# Designing a minibinder against CheW

The target was CheW from Halarsenatibacteraceae, a member of a protein family that couples bacterial chemoreceptors to the kinase CheA.

Target sequence: MVKTNSGSMEDSSTDFEEKQYIVFSAGNQDFGVEIMQTREIINMSELTDMPNSPDFIKGIVNLRGEIVPIVDLEKRLMKNDTSLSADEGRIIVVSINENLVGMQVNQVEGIIRLDTSKIGQAPDITTSVRSNFIKGVGKLEERLLIILDLVNVLTAEEVEQIEELDTE

Starting binder, 75 residues: QRYLRRRRYLSPEQREELLREFGEWPKLDISGNVRLDEVQEEMKRVLEEAAAEGVEITEEERYEIFEEILERAQQ

The two are predicted to dock like this:
Amino acid sequence: MVKTNSGSMEDSSTDFEEKQYIVFSAGNQDFGVEIMQTREIINMSELTDMPNSPDFIKGIVNLRGEIVPIVDLEKRLMKNDTSLSADEGRIIVVSINENLVGMQVNQVEGIIRLDTSKIGQAPDITTSVRSNFIKGVGKLEERLLIILDLVNVLTAEEVEQIEELDTE
Amino acid sequence: QRYLRRRRYLSPEQREELLREFGEWPKLDISGNVRLDEVQEEMKRVLEEAAAEGVEITEEERYEIFEEILERAQQ
Repeated sequence: MVKTNSGSMEDSSTDFEEKQYIVFSAGNQDFGVEIMQTREIINMSELTDMPNSPDFIKGIVNLRGEIVPIVDLEKRLMKNDTSLSADEGRIIVVSINENLVGMQVNQVEGIIRLDTSKIGQAPDITTSVRSNFIKGVGKLEERLLIILDLVNVLTAEEVEQIEELDTE
Repeated sequence: QRYLRRRRYLSPEQREELLREFGEWPKLDISGNVRLDEVQEEMKRVLEEAAAEGVEITEEERYEIFEEILERAQQ
């Protein structure tokens, strides 16, 4: 009987699962979101200004006849209150309570596969990212990948405000 | 559609080489506009057709099928 470091608790008896993540950047940080959370990725287009919209709405775009409010994800996620210019980046479109919302990001780096066993807690993470949005942290070689849940970056009140835009 | 029988799949050796070169995994490019919900629906349709034909699909084959669908969706 040897309780050696045979790694019995770490062996392959646990079913590992690979998921696909969209890798994007905001505020000089790399983020990942499960591809299943997203509907569409589009290039930044000219935003239509929407007077009297809530402060978190940067503007709107018309996506095939549907009004899609745009949220500056850098401003939302980062502690430093920095923001993107209205003509910068890409848009990741998500559905929140059946309403389309566009999340403006700096760049979309691509899609990767990541073993969920490599997503863990970030024990020494000191980041410029507000921690309430962090679902986990993955490590890609020499970089940290902060995993988000995009549908939870808006409050319930903010979601209601977006729903009110559809009635206008 | 018989996508699975016409596809070229990476060998285990080729995949290991890519992992050594790019660390964890190479990124799939998303330089164009893409309706990811439609990509996922096409992927679902392909997998359902394979199941109906009794064709087993490995995780690596799923990735390669996804990559092809994704590339076509951006054109």

The site centered on two stretches of target strand, Arg39 to Asn43 and Val108 to Arg113, where isoleucines lay among charged side chains. All structures and binding effects here came from computation, not experiment.

Each variant was compared with its parent, the best design up to that point. Mutated residues belong to the binder, and their contact partners to the target.

## Val34 to Ala, Tyr63 to Glu

Loop residue Val34 made a backbone hydrogen bond with target Ile41, and helical Tyr63 lay against Arg113. The modelled interaction became much weaker. The binder shifted, although Ala34 kept the bond and Glu63 gained a salt bridge to Arg113. That charge pair apparently could not offset the loss of hydrophobic bulk.

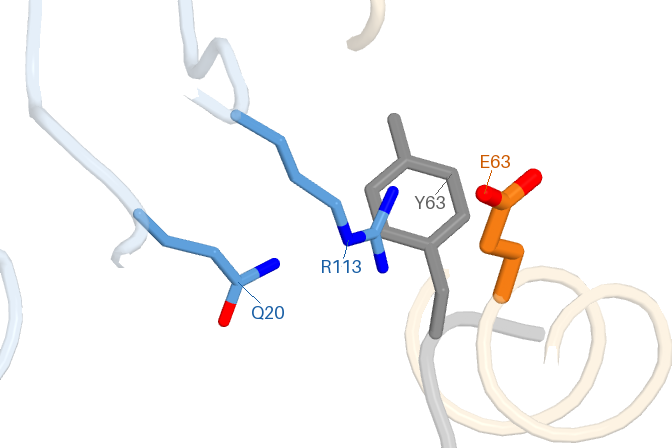
Tyr63 to Glu near target Gln20 and Arg113, with the old side chain gray, the new one orange and target residues blue. The close-ups each come from a single predicted structure, whose polar contacts are dashed; the text goes by what most predictions agree on, which may be fewer bonds.

## Val34 to Trp, Leu70 to Glu

Val34 paired with target Ile41, while Leu70, in the last helix, touched Ile111. This variant weakened the modelled interaction greatly, leaving no reliable placement for the binder. Crowding by tryptophan or a charge beside isoleucine could have been responsible.

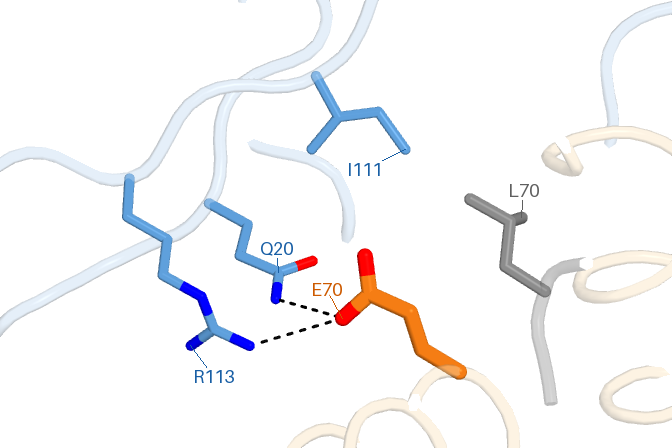
Leu70 to Glu, with target Gln20, Ile111 and Arg113.

## Leu28 to Phe, Asp37 to Met, Gln40 to Leu, Glu60 to Tyr

Leu28 bonded through its backbone to target Ile111, and Gln40 touched Met36. Asp37 and Glu60 formed salt bridges with Arg39 and Arg113, respectively. The modelled interaction hardly changed. Both bridges disappeared, but in a shifted pose Phe28 packed against Ile111, Leu40 met Glu17 and Ile35, and binder Glu59 took over at Arg113. Gains and losses probably balanced.

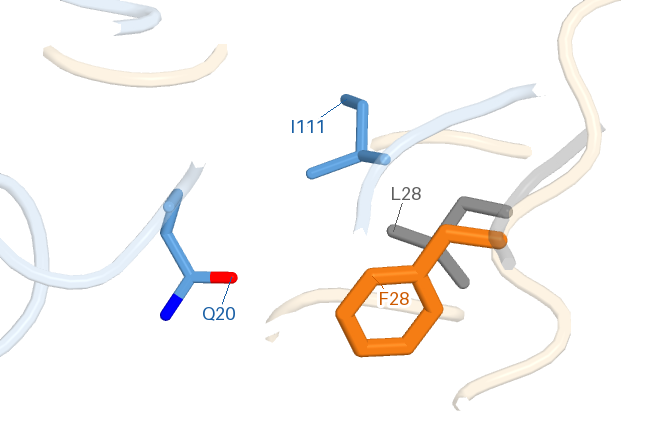
Leu28 to Phe beside target Gln20 and Ile111.

## Ile30 to Val

Loop residue Ile30 contacted target Ile41, Val108, Gly110 and Ile111, and its backbone bonded to Arg90. With valine, the modelled interaction grew stronger, and this variant became the parent. Val30 retained Gly110, Ile111 and the Arg90 bond. Fewer contacts did not explain the gain, though a smaller hydrophobic group may have fitted more comfortably.

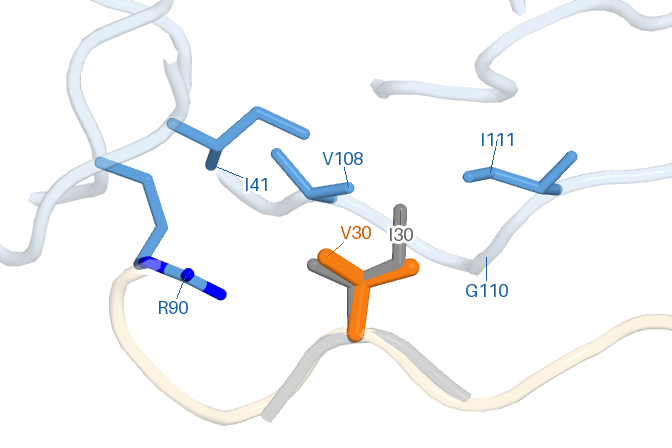
Ile30 to Val among target Ile41, Arg90, Val108, Gly110 and Ile111.

## Lys27 to Glu, Arg35 to Glu

Lys27 touched target Ile112 and formed a salt bridge with Glu109; Arg35 lay against Glu40 and the like-charged Arg64. Reversing both charges made the modelled interaction weaker. Glu27 paired with Arg143 and Glu35 with Arg64, but they now sat beside Glu109 and Glu40. On this mixed surface, each new attraction seemingly brought a repulsion.

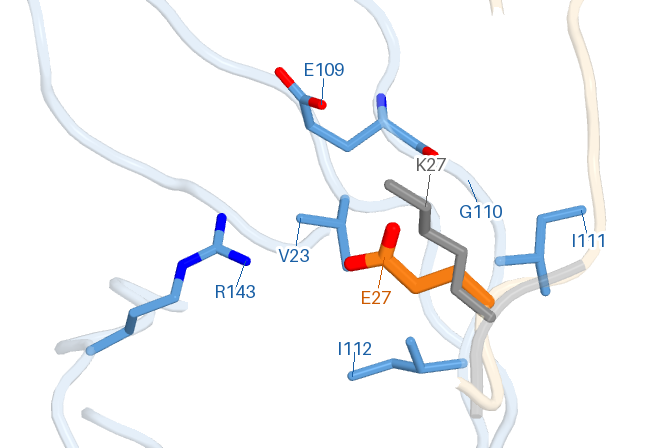
Lys27 to Glu, with target Glu109, Ile112 and Arg143 among its neighbors.

## Val30 to Thr

Val30 rested on target Gly110 and Ile111. The modelled interaction was far weaker with threonine. The Arg90 bond survived, but the packing vanished, and binder Leu28 and Leu70 lost Ile111 as the pose moved. Threonine resembles valine in shape, so its hydroxyl was probably unsuited to this nonpolar spot.

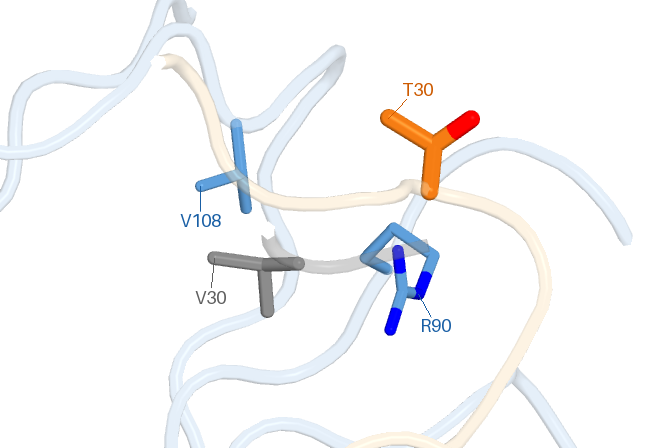
Val30 to Thr near target Arg90 and Val108, with the old binder laid onto the new pose.

## Phe22 to Met, Leu28 to Phe, Val34 to Glu, Glu60 to Lys

Phe22 had no lasting target contact. Leu28 and Val34 made backbone bonds to Ile111 and Ile41, and Glu60 paired with Arg113. Together the mutations left the modelled interaction much weaker and the binding geometry uncertain. Phe28 had been tolerated earlier, which cast more suspicion on the new charges or on altered packing within the binder.

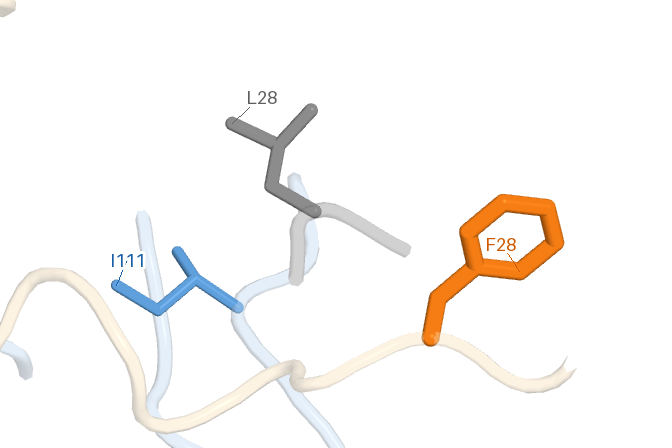
Leu28 to Phe beside target Ile111, with the variant laid onto the parent's pose.

## Trp25 to Asp

In this parent, loop residue Trp25 packed against target Ile112, Leu114, Leu140 and Leu145. The modelled interaction stayed about level, and the parent was kept. The binder moved, and Asp25 only grazed Ile112, Leu140 and Glu141, suggesting that the ring's packing had been dispensable here.

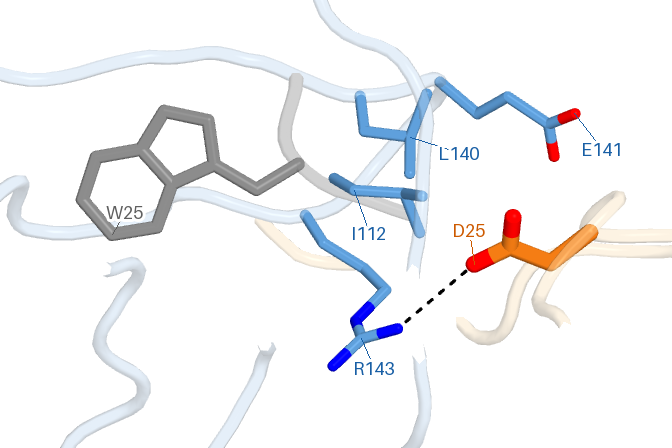
Trp25 to Asp near target Ile112, Leu140, Glu141 and Arg143, with the old binder laid onto the new pose.

## Lys27 to Ile, Asp29 to Pro

Lys27 touched target Ile112 and paired with Glu109, while Asp29 had no stable partner. These mutations strengthened the modelled interaction and were carried forward. Ile27 lay across Glu109, Gly110 and Ile112, and Pro29 brushed the first two. In the shifted pose, binder Val34 packed against Ile41, while Glu60 and Tyr63 lost Arg113. Nonpolar packing, a stiffer loop or both may have helped.

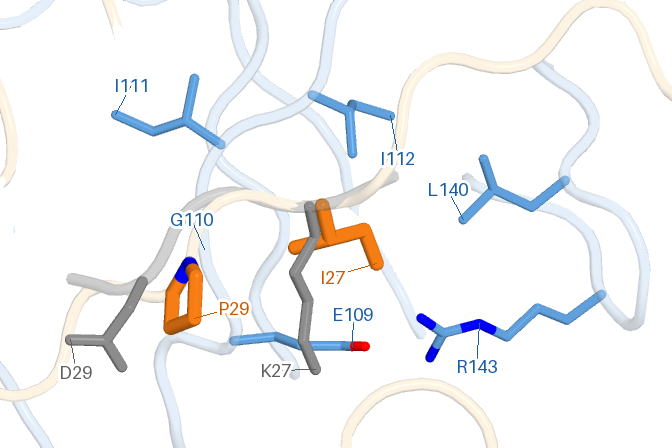
Lys27 to Ile and Asp29 to Pro along target Glu109 to Ile112.

## Glu24 to Gln, Pro29 to Asp, Val30 to Leu, Ser31 to Asp

Glu24 contacted target Leu140 and Glu141, and Val30 touched Gly110 and Ile111 while bonding to Arg90. Pro29 skimmed Glu109 and Gly110; Ser31 skimmed Asn43 and Arg90. The modelled interaction weakened sharply. Leu30 reached Val108 but lost the Arg90 bond, and binder Val34 and Leu36 lost packing contacts. A larger side chain and a more flexible, acidic loop may have displaced the binder.

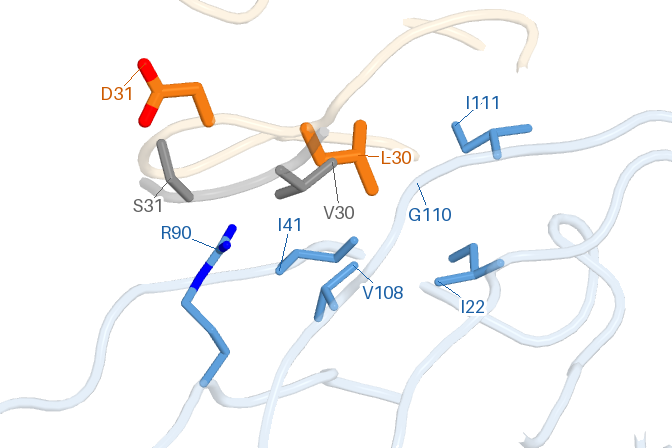
Val30 to Leu and Ser31 to Asp, with target Ile41, Arg90, Val108 and Ile111 among their neighbors.

## Leu10 to Ile, Glu24 to Gln, Gly32 to Arg, Ile57 to Met

Leu10 and Ile57 had no persistent target contacts. Glu24 touched Leu140 and bonded to the backbone of the like-charged Glu141, and Gly32's backbone bonded to Arg90. A stronger modelled interaction made this variant the next parent. Both bonds remained, while binder Trp25 gained a hydrogen bond to Asp115 and Met43 reached Phe16. Gln24 plausibly relieved repulsion, but its contribution was not isolated.

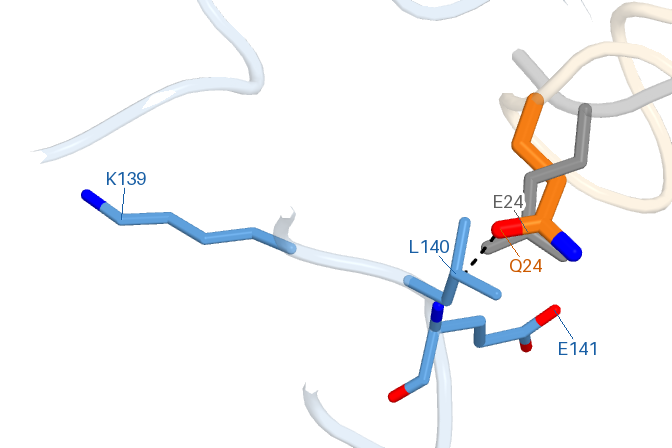
Glu24 to Gln beside target Lys139, Leu140 and Glu141.

## Glu59 to Asp

Helical Glu59 formed a salt bridge with target Arg113 and lay near Asp11. Shortening it left the modelled interaction essentially unchanged, so the parent stayed. Asp59 kept the bridge, suggesting that either acid could reach the arginine.

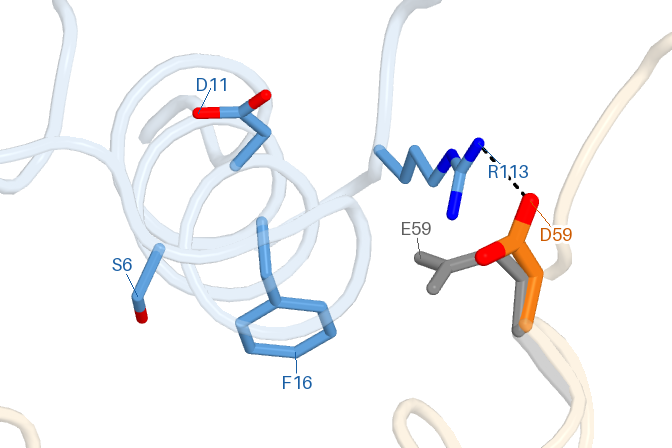
Glu59 to Asp, with target Ser6, Asp11, Phe16 and Arg113.

## Arg15 to Met, Val34 to Ile, Glu60 to Ser, Phe66 to Ser

Arg15 had no regular partner, and Glu60 only brushed target Ser6. Val34 held Ile41, and helical Phe66 packed against Phe16, Ile35 and Ile111. The modelled interaction was far weaker. Ile34 preserved its contacts, but Ser66 made no steady ones and the binder shifted. Losing the aromatic ring was the likeliest cause, though it was not tested alone.

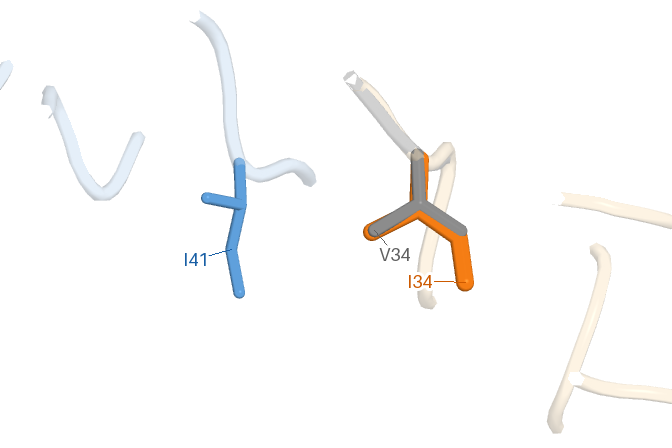
Val34 to Ile beside target Ile41.

## Arg35 to Tyr, Asp37 to Asn

Arg35 lay against target Glu40 and Arg64, while Asp37 formed a backbone bond and a salt bridge with Arg39. This pair of mutations weakened the modelled interaction. Tyr35 touched only Glu40, and Asn37 kept the backbone bond without the bridge. Reduced charge complementarity may have contributed, although an earlier variant had absorbed the loss of that bridge.

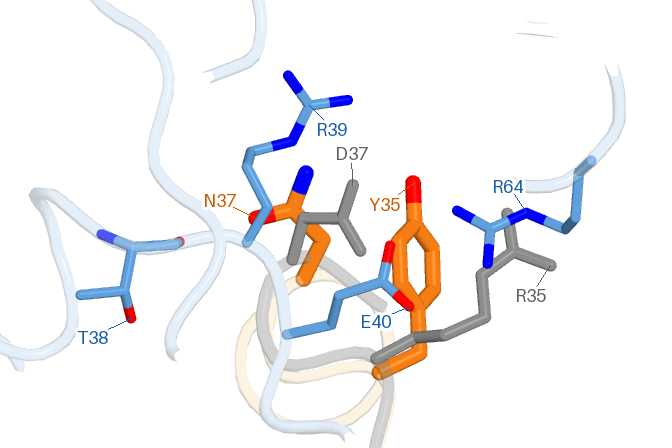
Arg35 to Tyr and Asp37 to Asn, with target Thr38, Arg39, Glu40 and Arg64.

## Trp25 to Gln, Arg35 to Glu

Trp25 now lay on target Arg113 and bonded to Asp115; Arg35 touched Glu40 and Arg64. The modelled interaction became far weaker, and no dependable complex emerged. Glu35 may have been repelled by Glu40, and the once dispensable tryptophan may have mattered more in its new setting.

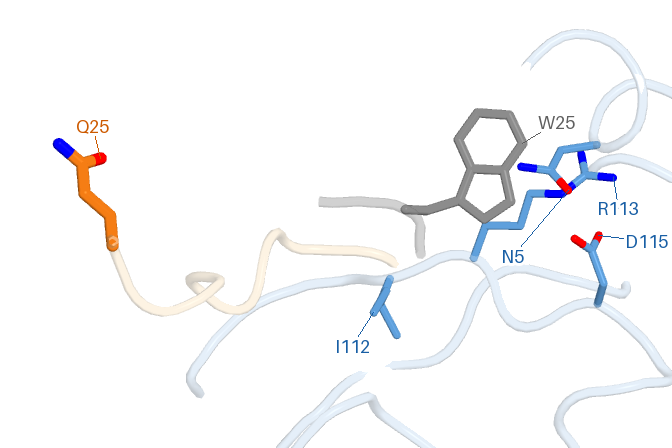
Trp25 to Gln near target Ile112, Arg113 and Asp115, with the variant laid onto the parent's pose.

## Ile27 to Val, Leu28 to Asp

Ile27 covered target Glu109, Gly110 and Ile112, and Leu28 paired through its backbone with Ile111. A much weaker modelled interaction followed, with the binder's position unresolved. Aspartate is costly to bury and disfavors strand geometry, so it may have disrupted the pairing, though the smaller Val27 could also have contributed.

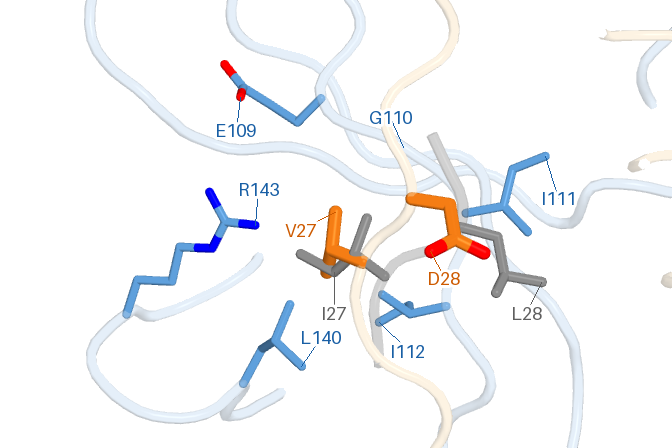
Ile27 to Val and Leu28 to Asp along target Glu109 to Ile112.

## What the target wants from a binder

The best design carried Ile10, Gln24, Ile27, Pro29, Val30, Arg32 and Met57. Its modelled interaction was far stronger than that of the starting binder, and its interface was predicted with confidence.

Final sequence: QRYLRRRRYISPEQREELLREFGQWPILPVSRNVRLDEVQEEMKRVLEEAAAEGVEMTEEERYEIFEEILERAQQ

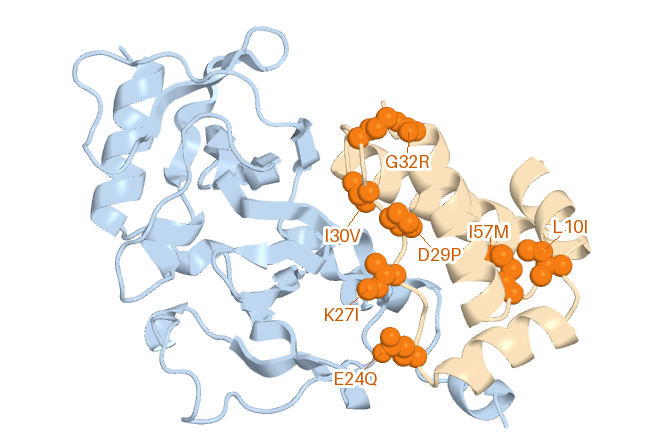
The final complex, with the target pale blue, the binder pale orange and side chains that differ from the start as orange spheres.

The predictions favored a binder whose backbone paired with both target strands: Leu28 with Ile111, Val30 with Glu109, Val34 with Ile41, and Leu36 and Asp37 with Arg39. The clearest side-chain preference was at binder position 30, where small, nonpolar valine did better than isoleucine and far better than threonine. Ile27 with Pro29 was favored as a pair. Binder Leu36, Phe66 and Leu70 covered the target's isoleucines, arguing for large hydrophobic residues there.

Around this core, the preferred design placed neutral Gln24 beside target Glu141, Arg35 beside Glu40, Asp37 beside Arg39, and an acid at position 59 beside Arg113. The predictions discouraged acids at binder positions 28 and 35, polar residues at 66 and 70, and replacement of Val34, although all of those mutations were tested only in combination with others.